The target is a glycosyltransferase from Stenotrophomonas, or possibly one domain of it. The site is a mostly helical surface that combines residues from the middle of the chain with the C-terminal helix.

Target sequence: MIQIFASVGTQAPFPRLIDYVSQWLSVNSEAVGYAQSGPSSTAPSFGGAAMISMPEFSRRISECDVLVTHAGMGNIIRALEEGVPAVIIPRQHRLGEHVNDHQVDTAAEFSMVPGIFVCSSADEFEVAMRKALAHDRGPAKAGSLEKEKLLQSIRDFLSAG

The starting design is a 72-residue minibinder with three helices: SEEDAGLSPEEKEARKRIRKAYLLEILNEEGLKPSPKMSLKEALAMVVQVLAPGMSPKEANKQADKLVKKWD

Backbone model:
């Protein structure tokens, strides 16, 4: 069974993302999904919870075949560290999904990164899912860098010179 | 740099985007509200000032330039 993990972050529900995943699962019987659907949301019919613990989040992202997520920096960084293919759906201000379009800008910045597949419509979601499933989960080469190691390397550089 | 040795061009570009994403996260945690359109060098210069608060913006830009070149 293909394992789809969806996560919308901790700030707000994201019904459009959940609808894309639900519709896709309804016509892809070889897949199962689980969604962290956000605060004040109802559980998705295909399975999920509004909020999950950090250990459960870590387990699900490490075990899934594709991550479907909003364009939050934390989730994008985590996908790259795990080497998991990610379908990114940015929240849009005009749809009432976010206070601004920062997620659209974030998605655009990552759109050329291997393993990242940005979409903004249900039709684009179908294409993005197909590309993500064809993209093998690679070794965590790009994800070997951690925030603390980056900070320490900057500190070391500044103190040397 | 030695850390990037043996990476394909695509992997090197992914490492740069990951570094930028972490720098933006650090700036957001400091309450500085960075733009995702900010360049890697711009974000790095701001983090340099967070880590060395007595450093002038001009000096921070110079250090960021040197560090970006070291990563290439």

At the start, binder helix 1 runs across target I77, L80, E109 and F110 and reaches K147 and L150, while helices 2 and 3 cover target L151, I154, F157 and L158. Every structure and outcome here comes from prediction, and nothing has been measured. Each candidate is made from the best design so far, which I'll call the template, and is compared with it.

The first candidate combines R17->D and K66->G, and according to the prediction the binder is no better or worse at holding the target. In the template, binder R17 forms a salt bridge and a backbone hydrogen bond with target E109 and lies against F110 and V113, while binder K66 rests on target F157. The candidate can't be placed reliably on the target, so contacts can't explain the tie. Neither change is kept.

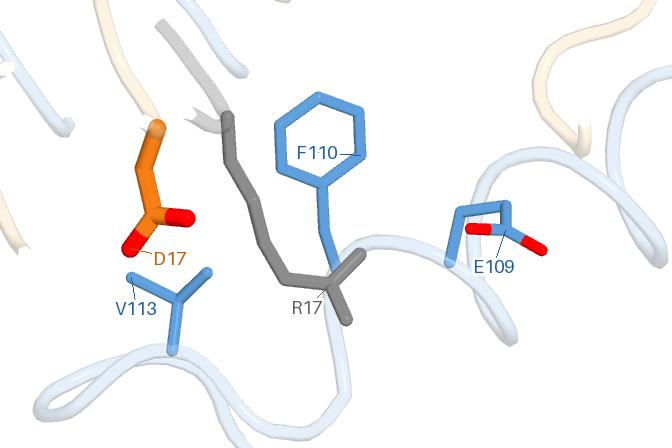
R17->D with the old side chain in gray, the new one in orange, and target E109, F110 and V113 in blue. Each close-up shows one of several predicted models, with close polar atoms joined by dashes; the text counts only contacts that most of the models share.

Against the template, E11->D is predicted to be about equivalent. Neither acid makes a lasting contact with the target from this spot on helix 1, so shortening the side chain probably has little to disturb. Binder R17 loses some packing against target E109, at no apparent cost. The template stays.

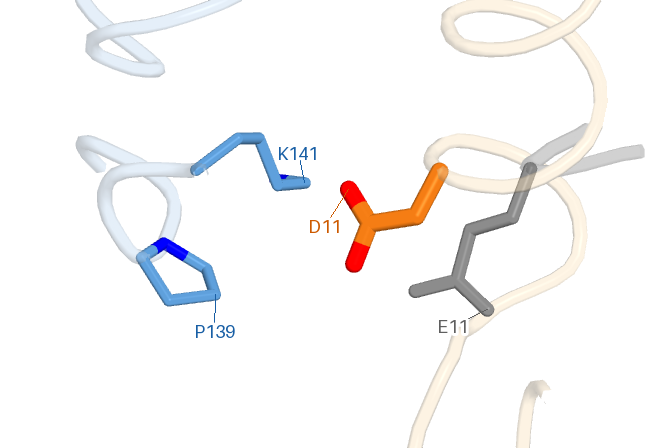
E11->D, shown with target P139 and K141.

L23->F seems to help binding in the model. The leucine on helix 1 touches target L150, whereas phenylalanine reaches both L150 and I154, and binder W71 now meets I154 too. The larger ring likely fills out the hydrophobic layer against the target's C-terminal helix. This candidate becomes the template.

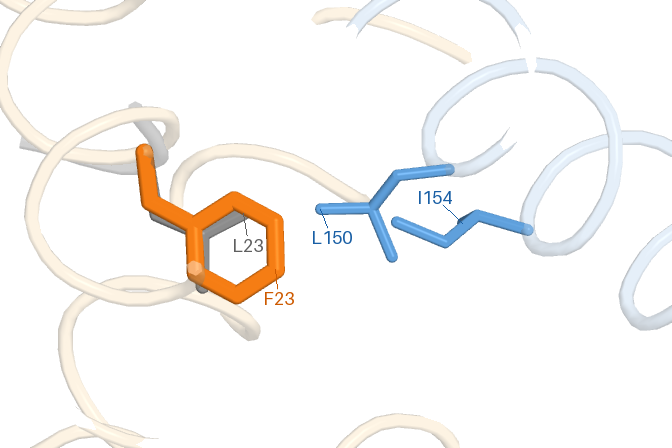
L23->F beside target L150 and I154.

Together, R17->I and I18->K are predicted to make the binder better at holding the target. Position 17 gives up arginine's polar bonds to target E109, and isoleucine settles against E109, F110, M112 and V113. Binder I18 only grazes target L80, but lysine lies along L80 and V113 and forms a salt bridge with E146. Among the shifts elsewhere, binder E13 picks up target M112, and binder E29 loses its salt bridge to target K147. The broader nonpolar contact, the new charge pair or both could be responsible. Both changes carry forward.

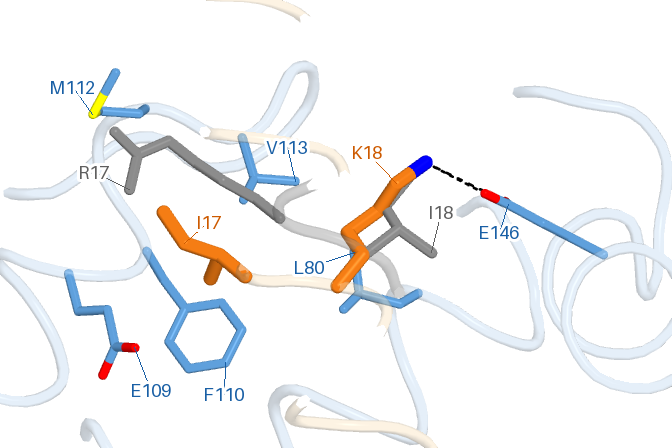
R17->I and I18->K among target L80, E109, F110, M112, V113 and E146.

E25->L comes out level with the template in the computed comparison. Glutamate and leucine both lean on target I77 from helix 1, so a nonpolar side chain of similar bulk apparently adds little. The change isn't kept.

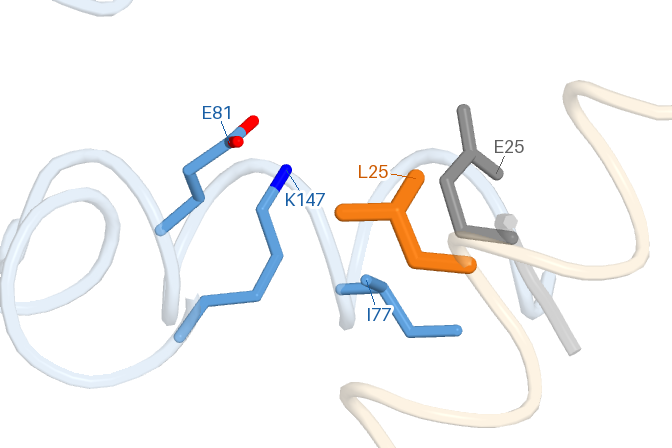
E25->L with target I77, E81 and K147.

E13->K appears to improve predicted binding. Either residue sits against target M112, and the only other difference is that binder Y22 slips off target E146, so the contacts don't explain the gain. Reversing the charge might improve longer-range electrostatics, but that is a guess. K13 joins the template.

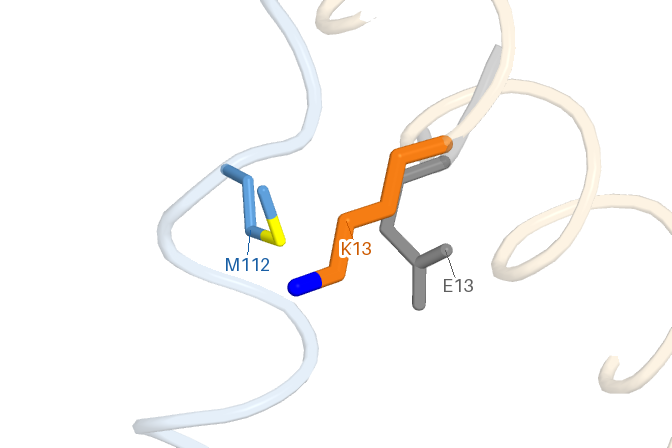
E13->K next to target M112.

According to the prediction, K18->E makes the binder far worse at holding the target. The template's lysine pairs with target E146 and lays its aliphatic stem on L80 and V113, while the glutamate version has no dependable bound structure to inspect. The likely reason is that an acid would repel E146 where a base attracts it. K18 stays.

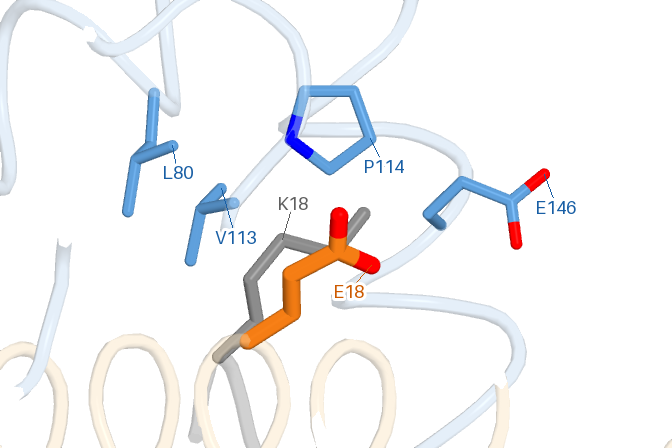
K18->E with target L80, V113, P114 and E146.

Set against the template, E25->A is predicted to be far better. In this template, binder E25 touches target I77 and forms a salt bridge with K147, but it also sits close to the like charge of target E81. Alanine keeps only the I77 contact. Binder A21 loses I77, while binder Y22 gains contact with target G143 and E146, including a hydrogen bond to the latter.

Relief of repulsion may contribute, but leucine also removes the charge and gives no gain, albeit on a template without K13. My reading is that small size matters as well, letting helix 1 settle so that Y22 seats more fully. A25 goes into the template.

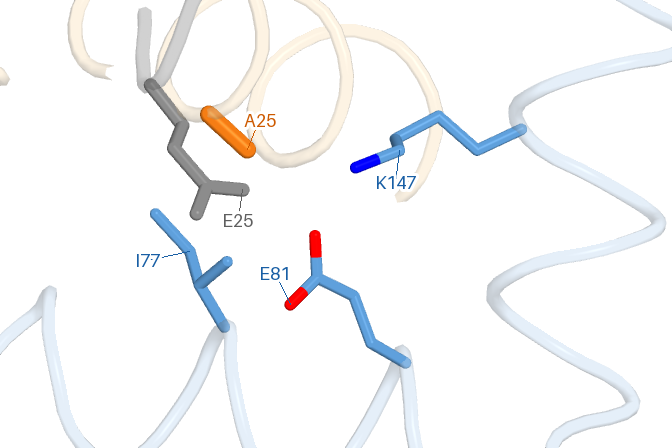
E25->A with target I77, E81 and K147.

Y22->I seems to hurt modelled binding badly. Tyrosine lies against target G143, E146 and K147 and hydrogen-bonds to E146 and the G143 backbone. Isoleucine touches K147 and L150 and has no side-chain group to make those bonds. Further along helix 1, binder K13 loses target M112 and binder I17 loses target E109 and F110, which suggests that the tyrosine helps position the whole helix. The template keeps Y22.

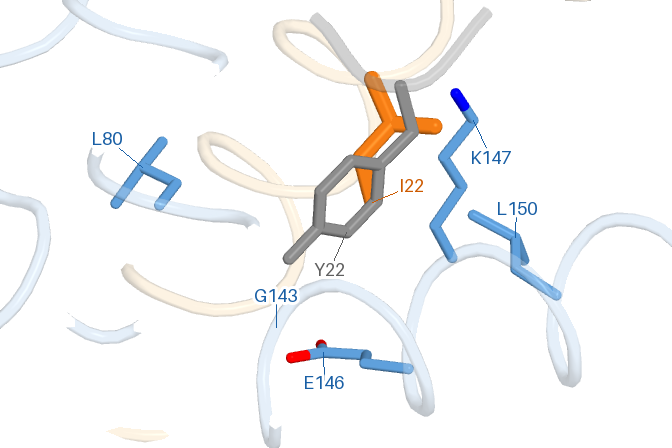
Y22->I among target L80, G143, E146, K147 and L150.

The prediction has R19->L making the binder worse at holding the target. Both side chains reach target L150 from helix 1, and the candidate even adds contacts, from binder A14 to target M112 and from binder Y22 to target L150. None of that accounts for the loss. Arginine's charge or its long, water-compatible side chain may matter here, and R19 is retained.

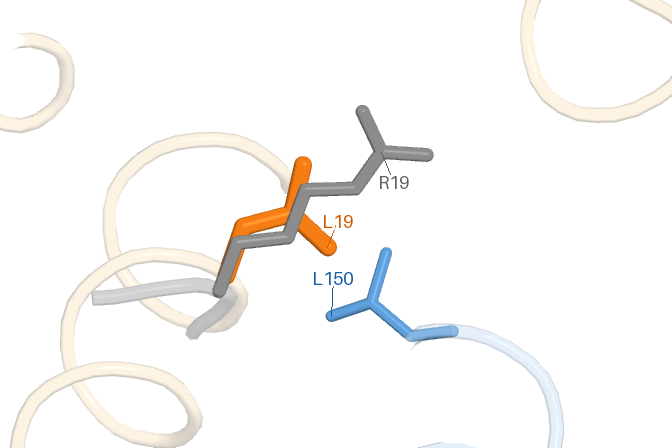
R19->L beside target L150.

Relative to the template, Y22->H is computed to be far worse. Histidine still meets target G143 and K147 and adds L150, but it loses E146 and the hydrogen bond to the G143 backbone. As with isoleucine, binder K13 comes away from target M112, and binder I17 from target E109 and F110. A polar ring alone doesn't appear sufficient, probably because the site calls for tyrosine's reach and hydroxyl. The change is dropped.

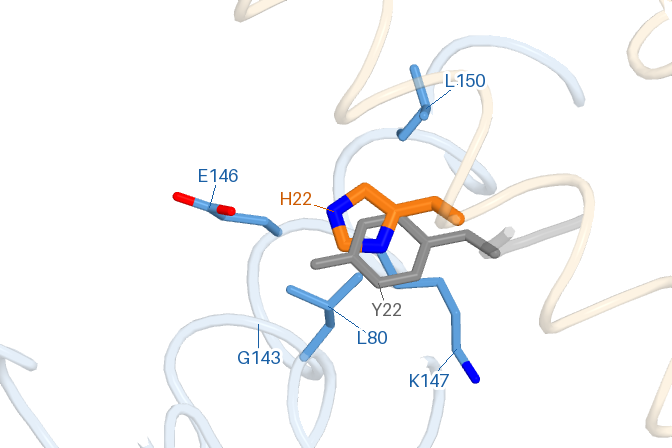
Y22->H among target L80, G143, E146, K147 and L150.

M55->S seems not to matter for predicted binding. The methionine, in the loop between binder helices 2 and 3, only brushes target L158, and serine makes no persistent contact. Such a marginal touch is presumably cheap to lose. The template is unchanged.

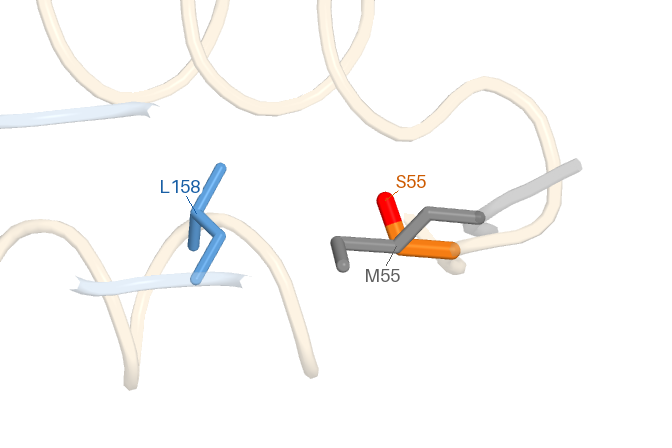
M55->S, shown with target L158.

In the model, L24->T leaves the binder about as good at holding the target as before. On helix 1, leucine's glancing contact with target M73 gives way to threonine against I77. That looks like one modest contact traded for another, and L24 stays.

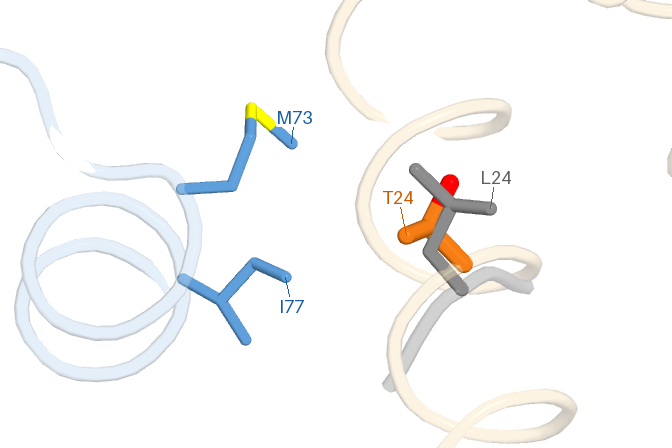
L24->T with target M73 and I77.

Compared with the template, W71->D is predicted to bind far worse. The tryptophan at the end of helix 3 covers target L150 and I154, whereas aspartate holds on to nothing on the target, and binder L67 loses I154 as well. New contacts from binder A14 to target M112 and binder Y22 to target L150 don't compensate. A short, charged side chain probably leaves this hydrophobic patch poorly covered, so W71 remains.

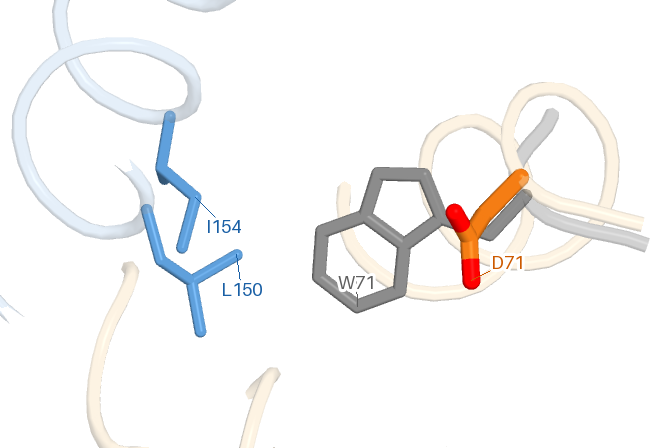
W71->D with target L150 and I154.

R19->K appears to make no real difference to computed binding. Lysine rests on target L150 as arginine does, and binder Y22 also picks up L150. Since leucine keeps the same contact yet fares worse, a long, positively charged side chain looks like the useful feature. The template keeps its arginine.

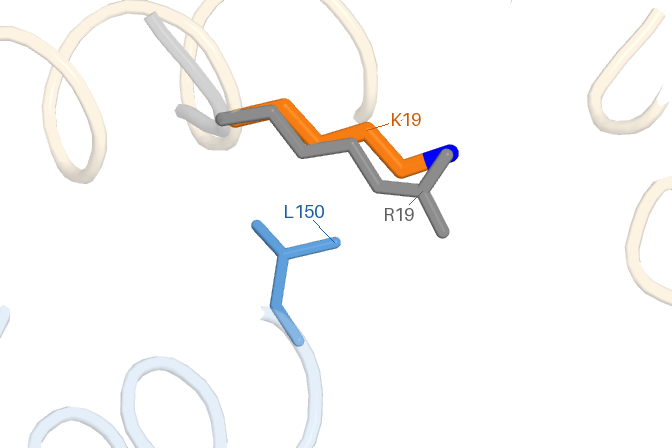
R19->K beside target L150.

According to the prediction, E10->A makes the binder neither better nor worse at holding the target. Binder E10, early in helix 1, touches target P114 in the starting design, but it has no stable contact in the current template, and neither does alanine. The change isn't adopted.

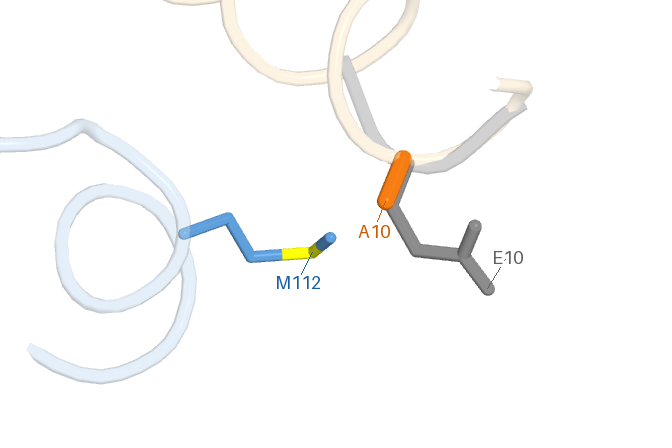
E10->A, shown with target M112.

The best design overall is the E25->A candidate, which carries E13->K, R17->I, I18->K, L23->F and E25->A. It is predicted to bind far better than the start, and its interface is modelled with confidence.

Final sequence: SEEDAGLSPEEKKARKIKRKAYFLAILNEEGLKPSPKMSLKEALAMVVQVLAPGMSPKEANKQADKLVKKWD

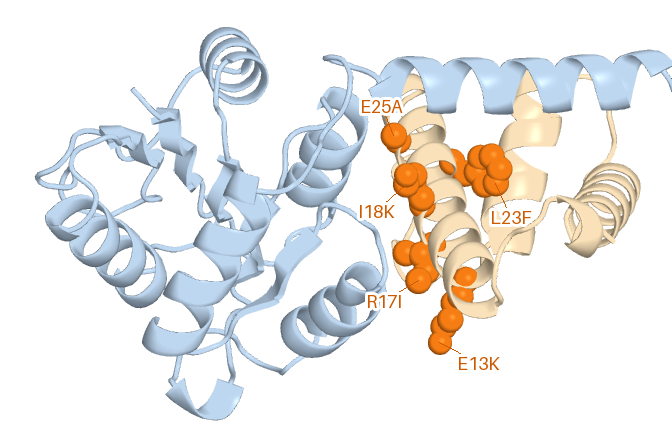
The whole final complex, with the target in pale blue, the binder in pale orange and the side chains that differ from the start as orange spheres.

For this target, the predictions favor generous hydrophobic cover along the C-terminal helix. Binder F23 and W71 supply large aromatic rings over target L150 and I154, and a short acid at 71 is very costly. Binder I26, L44, V48, L51 and L67 extend that cover across target L151, I154, F157 and L158, though no candidate tests them.

On binder helix 1, the predictions favor tyrosine at 22 for its hydrogen bonds to target G143 and E146, lysine at 18 to pair with E146, and a small, neutral alanine at 25 against target I77 and near E81. They also prefer arginine or lysine to leucine at binder position 19, and lysine to glutamate at 13, for reasons the contacts don't reveal. Binder I17 fits the patch around target F110, M112 and V113, although its contribution can't be separated from that of K18.

Binder positions 10, 11, 24 and 55 tolerate the changes tried without any predicted gain. The things to avoid, going by the predictions, are acids at 18 or 71, leucine at 19, and replacements for Y22 that give up its hydrogen bonds.